Engineer: The target is aminoacrylate peracid reductase RutC from Burkholderiaceae.

Target sequence: MDSEISNLSGACADAAGNVKAIKTGLPESPTQLFEWAVLGNGMLYTAQIPIGPDGAVVAGGIEEQARQVFENLQQTLAAAGASSRDVAQILIYVMDRAWLPAVNAVYRQHFSAPFPNRASVVVAGLAREEMLIEIVAYACPVLQAHERLRA

Starting binder: GKEPTPEELEERRNMNAAVVEYFAAKKEYELRKKAAKDSPKEKAEMEKKKAEMEAAKKKLDEAIEKNKRQ

Predicted structure:
Amino acid sequence: MDSEISNLSGACADAAGNVKAIKTGLPESPTQLFEWAVLGNGMLYTAQIPIGPDGAVVAGGIEEQARQVFENLQQTLAAAGASSRDVAQILIYVMDRAWLPAVNAVYRQHFSAPFPNRASVVVAGLAREEMLIEIVAYACPVLQAHERLRA
Amino acid sequence: GKEPTPEELEERRNMNAAVVEYFAAKKEYELRKKAAKDSPKEKAEMEKKKAEMEAAKKKLDEAIEKNKRQ
């Protein structure tokens, strides 16, 4: 009954139906259980954490981590044929309410009116103990809709 | 809705290409910077990659300016 499906572990990752992984250029490990970004039904789904190119959480406080998180988002958006203009919603999770002004200072370097919808949430913890911030973003990549006409 | 013009789409493509180039150069520079921390032999290569990153950043800044307000 399921013999052909049971052999899909590697091929299934490459052949997911309506959901396609985006190669972002962010560091990956062979054991990670997630994609940095996927496209499904014209929407980009992504989560970003403050890792540098070696995959480690960057040193420094909230200012350095926010800068890195939003740079990682910018890289991911570009890889998906999108820019900050295409972000429909962003969720910002921080370990301390007092850090939101520093996050906002970085945020306004990446977004201008019309702004995405946004929620900011203070959380009790994030996946790595060093993390002070994580973001989730949803975007509608305009270049993905038009790239078919060029190719 | 509002559809972007062909000219706006081309400007976005140019900006996206500049973003990709900049982050590739930045990644290379940062990895070489880490390798050069205790290695004088790596310092020259780090400086070369820094210059490449700075050139890519200039291209990106120009693309951003062209995309500003249209």

Analyst: All structures and binding effects here are computed predictions, not measurements.

Engineer: The first round is N16Y. The binder's N16, in helix 1, rests against the target's A78 and L143 and hydrogen-bonds to the backbone of A82. Is tyrosine predicted to strengthen the hold?

Analyst: No, predicted binding gets weaker. The variant has no reliable placement on the target, so its contacts are unknown. A large ring may be hard to fit so close to the target's backbone.

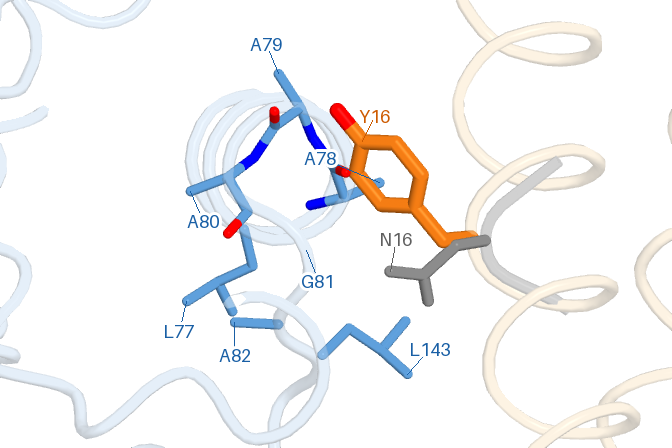
N16Y overlaid on the earlier pose near A78, A82 and L143, with the old side chain gray, the new one orange and target residues blue. In every panel, a dashed line is a polar contact in that particular model; the text counts only contacts that most of the models share.

Engineer: The binder's K27 and E30, further along helix 1, both touch the target's P53. Is K27L+E30D predicted to bind better or worse than the running best?

Analyst: Worse, by prediction, with no dependable pose. Both replacements are shorter and might not reach P53, but their effects can't be separated.

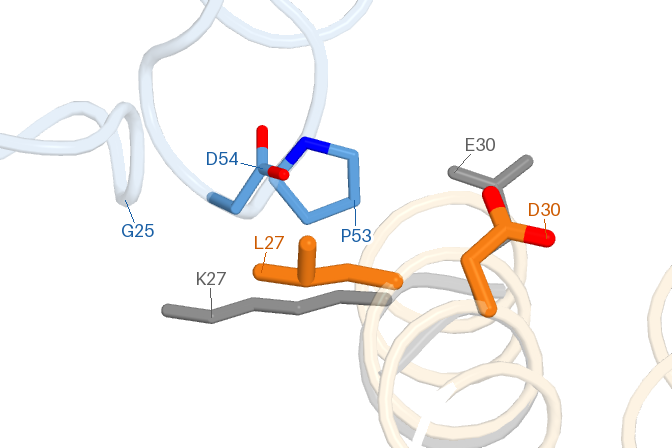
K27L+E30D overlaid on the earlier pose, beside target G25, P53 and D54.

Engineer: Tell me what N16P+E42Q does to predicted affinity. It replaces that same asparagine, plus a helix 2 glutamate with no lasting target contact.

Analyst: It lowers predicted affinity, and the binding mode is uncertain. Proline cannot donate asparagine's hydrogen bond, which may matter in this setting, though the second mutation clouds the cause.

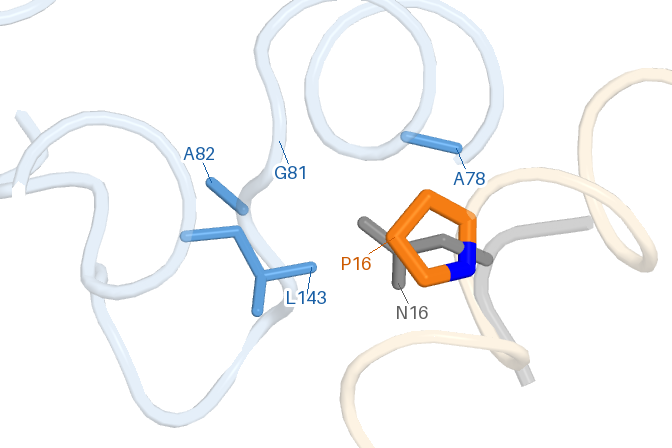
N16P overlaid on the earlier pose, near target A78, G81, A82 and L143.

Engineer: Does N16P+K57D tighten modelled binding? The binder's K57, in helix 2, has no regular partner on the target here.

Analyst: No, binding is expected to weaken. The pair gives no trustworthy pose, so there are no contacts to explain why.

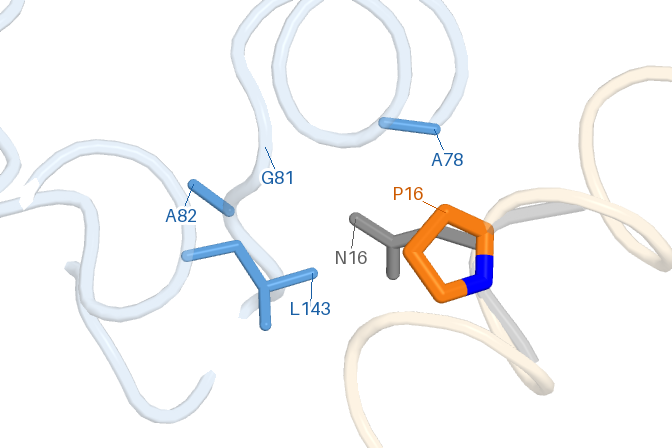
N16P from N16P+K57D, superimposed on the earlier pose by target A78, G81 and A82.

Engineer: Next is R12Q+K27M. The binder's R12, in helix 1, forms a salt bridge with the target's D86 and lies against V142 and L143, though close to the positive R85. K27 touches P53. Better or worse?

Analyst: Computed to be worse, with the placement unresolved. Neutral glutamine cannot keep the salt bridge, a plausible cost, but K27M could contribute too.

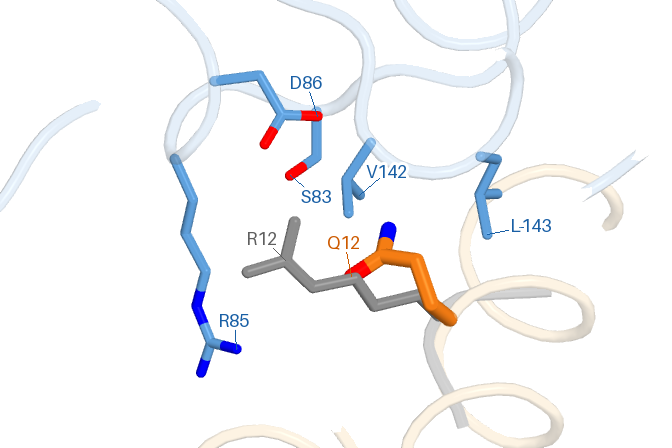
R12Q overlaid on the earlier pose, near target R85, D86, V142 and L143.

Engineer: What does R13E+N16D do to computed affinity? The binder's R13 touches the target's L143 and sits near another positive charge, R150. N16 still has its bond to A82.

Analyst: Predicted affinity drops, and no clear pose emerges. Glutamate might suit R150, but aspartate would put a negative charge by a backbone carbonyl without being able to donate a hydrogen bond. Either mutation could be responsible.

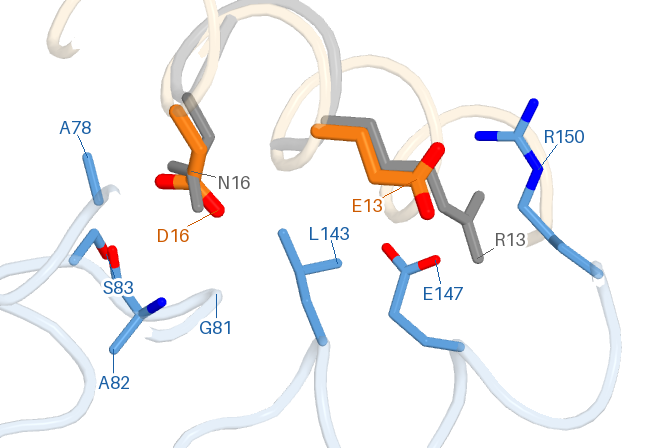
R13E+N16D overlaid on the earlier pose, with target A82, L143, E147 and R150.

Engineer: Is E10M+R12Y+K26Q expected to strengthen the hold? All are in helix 1: E10 has no consistent contact, R12 pairs with the target's D86, and K26 with its E71.

Analyst: No, modelled binding weakens, and the pose is doubtful. Giving up two salt bridges at once may be the reason.

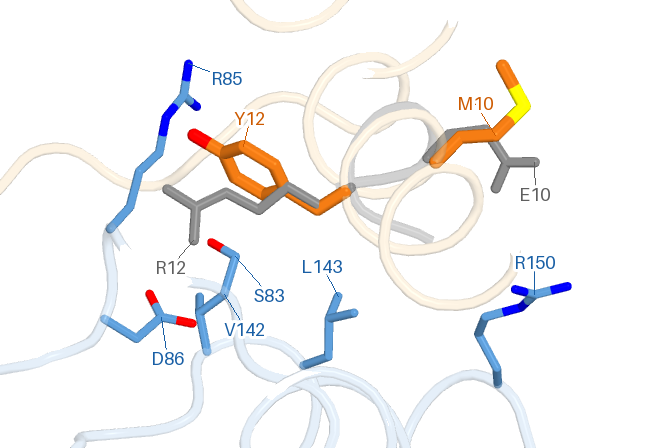
R12Y and E10M overlaid on the earlier pose, near target D86, V142, L143 and R150.

Engineer: Is R12E+R13F+F23L predicted to bind better or worse? Besides the arginines by the target's D86 and L143, it replaces F23, whose ring lies across the target's E71, Q74 and Q75.

Analyst: Worse is the prediction, again without a credible pose. Glutamate could repel D86, and leucine offers less flat surface than phenylalanine, but neither is isolated. The starting design remains the running best.

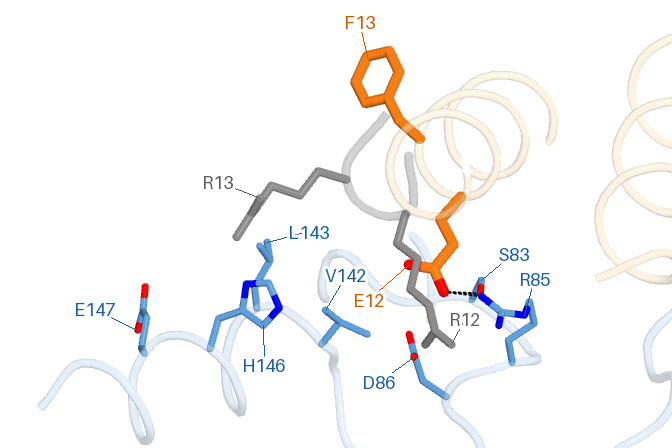
R12E and R13F near target R85, D86, V142 and L143.

Engineer: Tell me about expected affinity with M15Y+V19A, both in helix 1. The binder's M15 only grazes the target's S83, while V19 sits against Q74 and A78.

Analyst: Predicted affinity rises, and this becomes the running best. Y15 settles against S83, while A19 just brushes A78. The binder's N16 shifts its hydrogen bond from the backbone of A82 to that of A78 and meets G81. Its Y22 gains a hydrogen bond to E71, and R12 is no longer close to R85. A larger residue paired with a smaller one a turn away may seat the helix better, though the credit can't be divided.

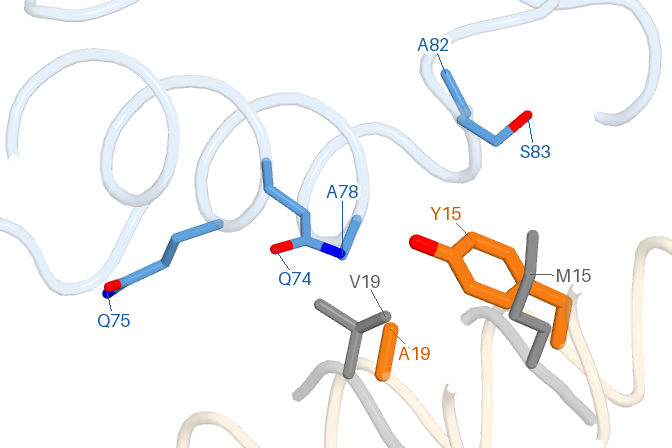
M15Y+V19A facing target Q74, A78 and S83.

Engineer: On that design, does F23H+K57D strengthen computed binding? The binder's F23 covers the target's E71, Q74 and Q75, and K57 now sits near the like-charged R85.

Analyst: No, predicted binding gets far weaker, with no secure placement. Histidine is smaller and more polar, so it may cover those side chains' nonpolar stems poorly. That fits the F23L variant, but neither tests position 23 alone.

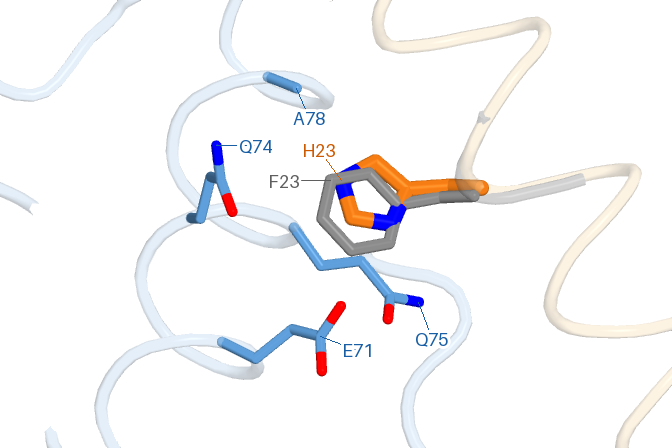
F23H overlaid on the earlier pose, by target E71, Q74 and Q75.

Engineer: P40A+E42Q changes two helix 2 residues without stable target contacts. Better or worse than the running best?

Analyst: Worse in the prediction, and the pose becomes unreliable. The contacts don't account for it.

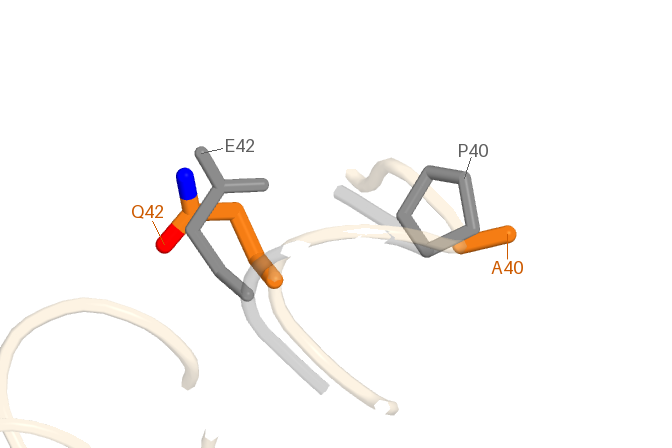
P40A+E42Q, with no target residue close enough to be drawn.

Engineer: What does N16P alone do to modelled affinity? The binder's N16 currently bonds to the target's A78 backbone and touches G81.

Analyst: It lowers predicted affinity sharply, leaving no convincing pose. Proline removes that bond and can strain a helix, and perhaps nothing in this design compensates.

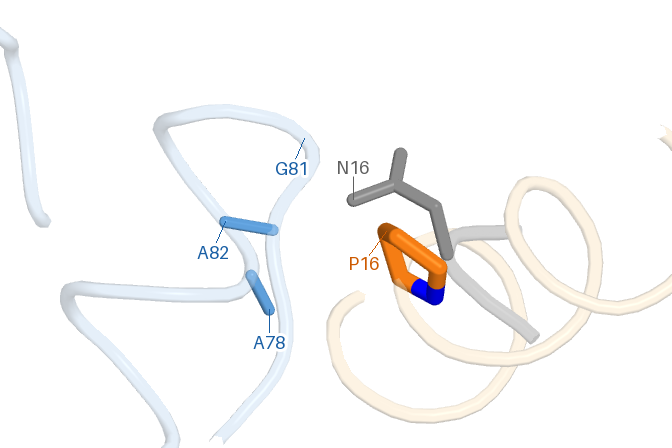
N16P near target A78, G81 and A82.

Engineer: Is N16P+P40A+K57D expected to strengthen the hold? The binder's N16 meets A78 and G81, P40 has no steady partner, and K57 is near the target's R85.

Analyst: Yes, predicted binding is far stronger, making this the running best. P16 nestles against the target's A78, G81 and A82. D57 forms a salt bridge and a backbone hydrogen bond with R85, while A40 still has no steady contact. The binder's L60 also meets R85, L31 meets P53, and K34 pairs with D54. Its Y22 loses the hydrogen bond to E71, K26 no longer rests against E71, and M53 leaves Q74.

Turning repulsion at R85 into attraction may anchor helix 2 and let proline's compact ring fit. Yet each mutation appeared in a losing variant, and N16P+K57D lost on the starting design, so the gain seems to depend on the combination and its background.

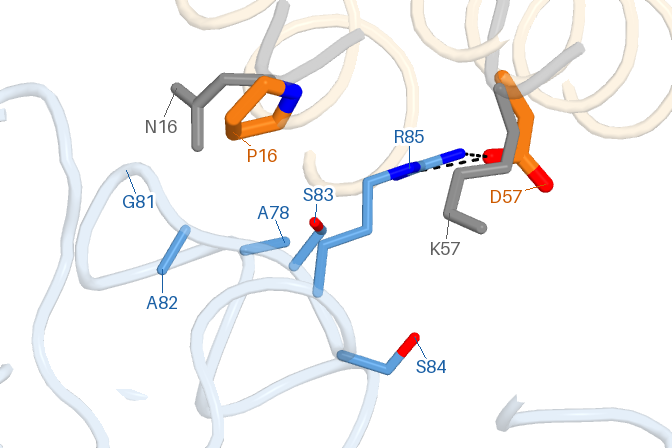
N16P and K57D with target A78, G81, A82 and R85.

Engineer: A36G is in the binder's loop between the helices, where alanine makes no sustained target contact. Better or worse?

Analyst: Predicted to be better, so it is carried forward. G36 has no lasting contact either, but the binder's K27 gains a hydrogen bond to the backbone of the target's G25. Glycine's flexibility may let helix 1 adjust.

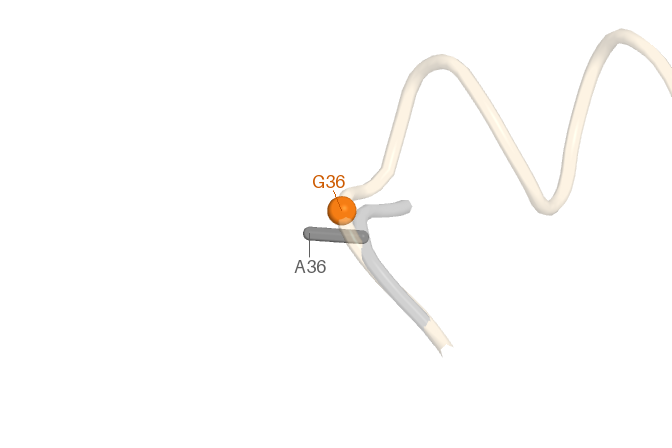
A36G, with no target residue near enough to be shown.

Engineer: Tell me what K34M+E54Q does to computed affinity. The binder's K34, late in helix 1, touches the target's D54 and forms a salt bridge with it. The binder's own E54, in helix 2, has no regular contact.

Analyst: It raises predicted affinity and becomes the running best. M34 lies against both P53 and D54, the binder's L31 loses touch with D54, and Q54 still has no steady partner. Nonpolar contact with the target's proline may outweigh the lost salt bridge, though E54Q could contribute indirectly.

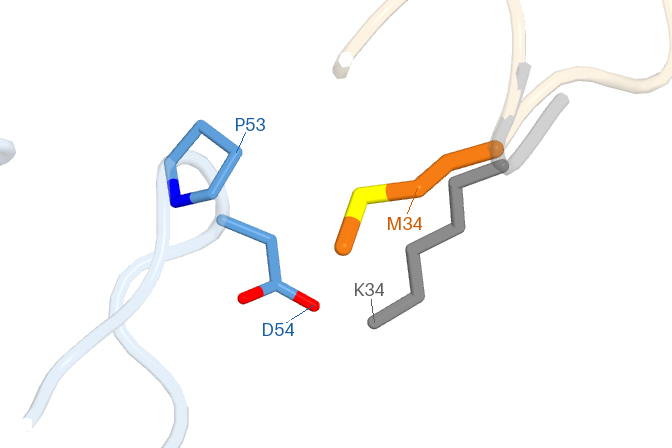
K34M beside target P53 and D54.

Engineer: Does P16V strengthen predicted binding? The binder's P16 sits against the target's A78, G81 and A82.

Analyst: No, computed binding weakens. Valine keeps only the contact with G81, suggesting that its branched shape fits this spot less closely than proline's ring.

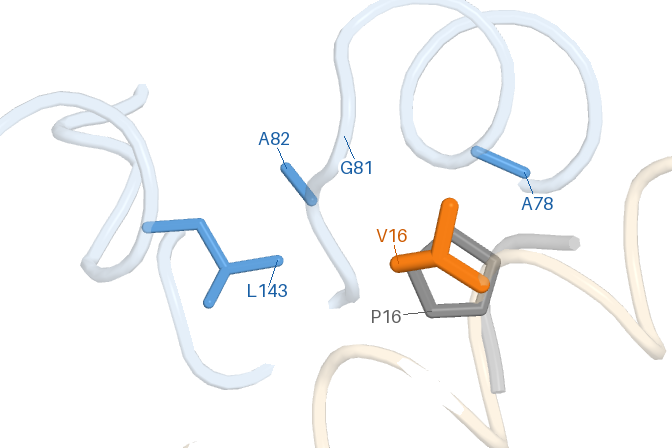
P16V near target A78, G81, A82 and L143.

Engineer: Which design is best overall?

Analyst: The one carrying M15Y+N16P+V19A+K34M+A36G+P40A+E54Q+K57D. It is predicted to bind far better than the start, with a confidently modelled interface.

Final binder: GKEPTPEELEERRNYPAAAVEYFAAKKEYELRKMAGKDSAKEKAEMEKKKAEMQAADKKLDEAIEKNKRQ

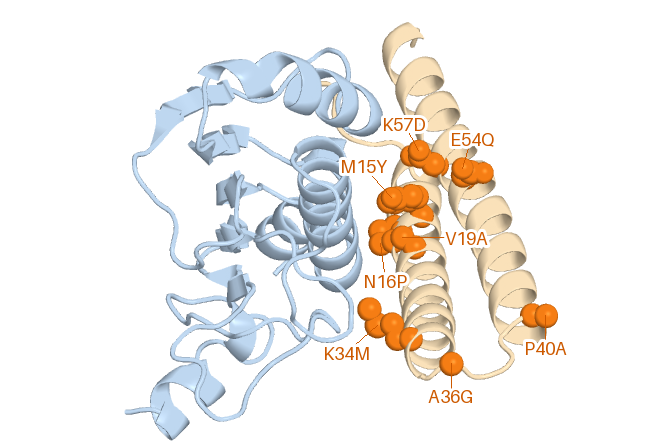
The final complex, with the target pale blue, the binder pale orange and side chains that differ from the start as orange spheres.

Engineer: What does this target want from a binder?

Analyst: The predictions favor a long helix with nonpolar contacts and well-placed charges. At one end, the binder's R12 pairs with the target's D86 and lies against V142 and L143, while L9 meets H146 and R13 meets L143. In the middle, they favor aromatics: Y15 against S83 and hydrogen-bonded to Q74, and F23 across E71, Q74 and Q75. Compact residues suit the stretch around A78, with the binder's P16 and V20 touching it and a small A19 alongside.

Further on, the binder's K26 pairs with E71 despite the nearby R67, K27 bonds to the G25 backbone, and E30, L31 and M34 gather around P53. A flexible G36 in the loop is favored. On helix 2, the acidic D57 and D61 engage the target's R85, supported by L60.

The predictions discourage bulk at binder position 16 and replacing R12 or F23, although those two were only changed alongside other residues. They also caution against moving P16 into another design by itself, since it is favored only with its accompanying mutations.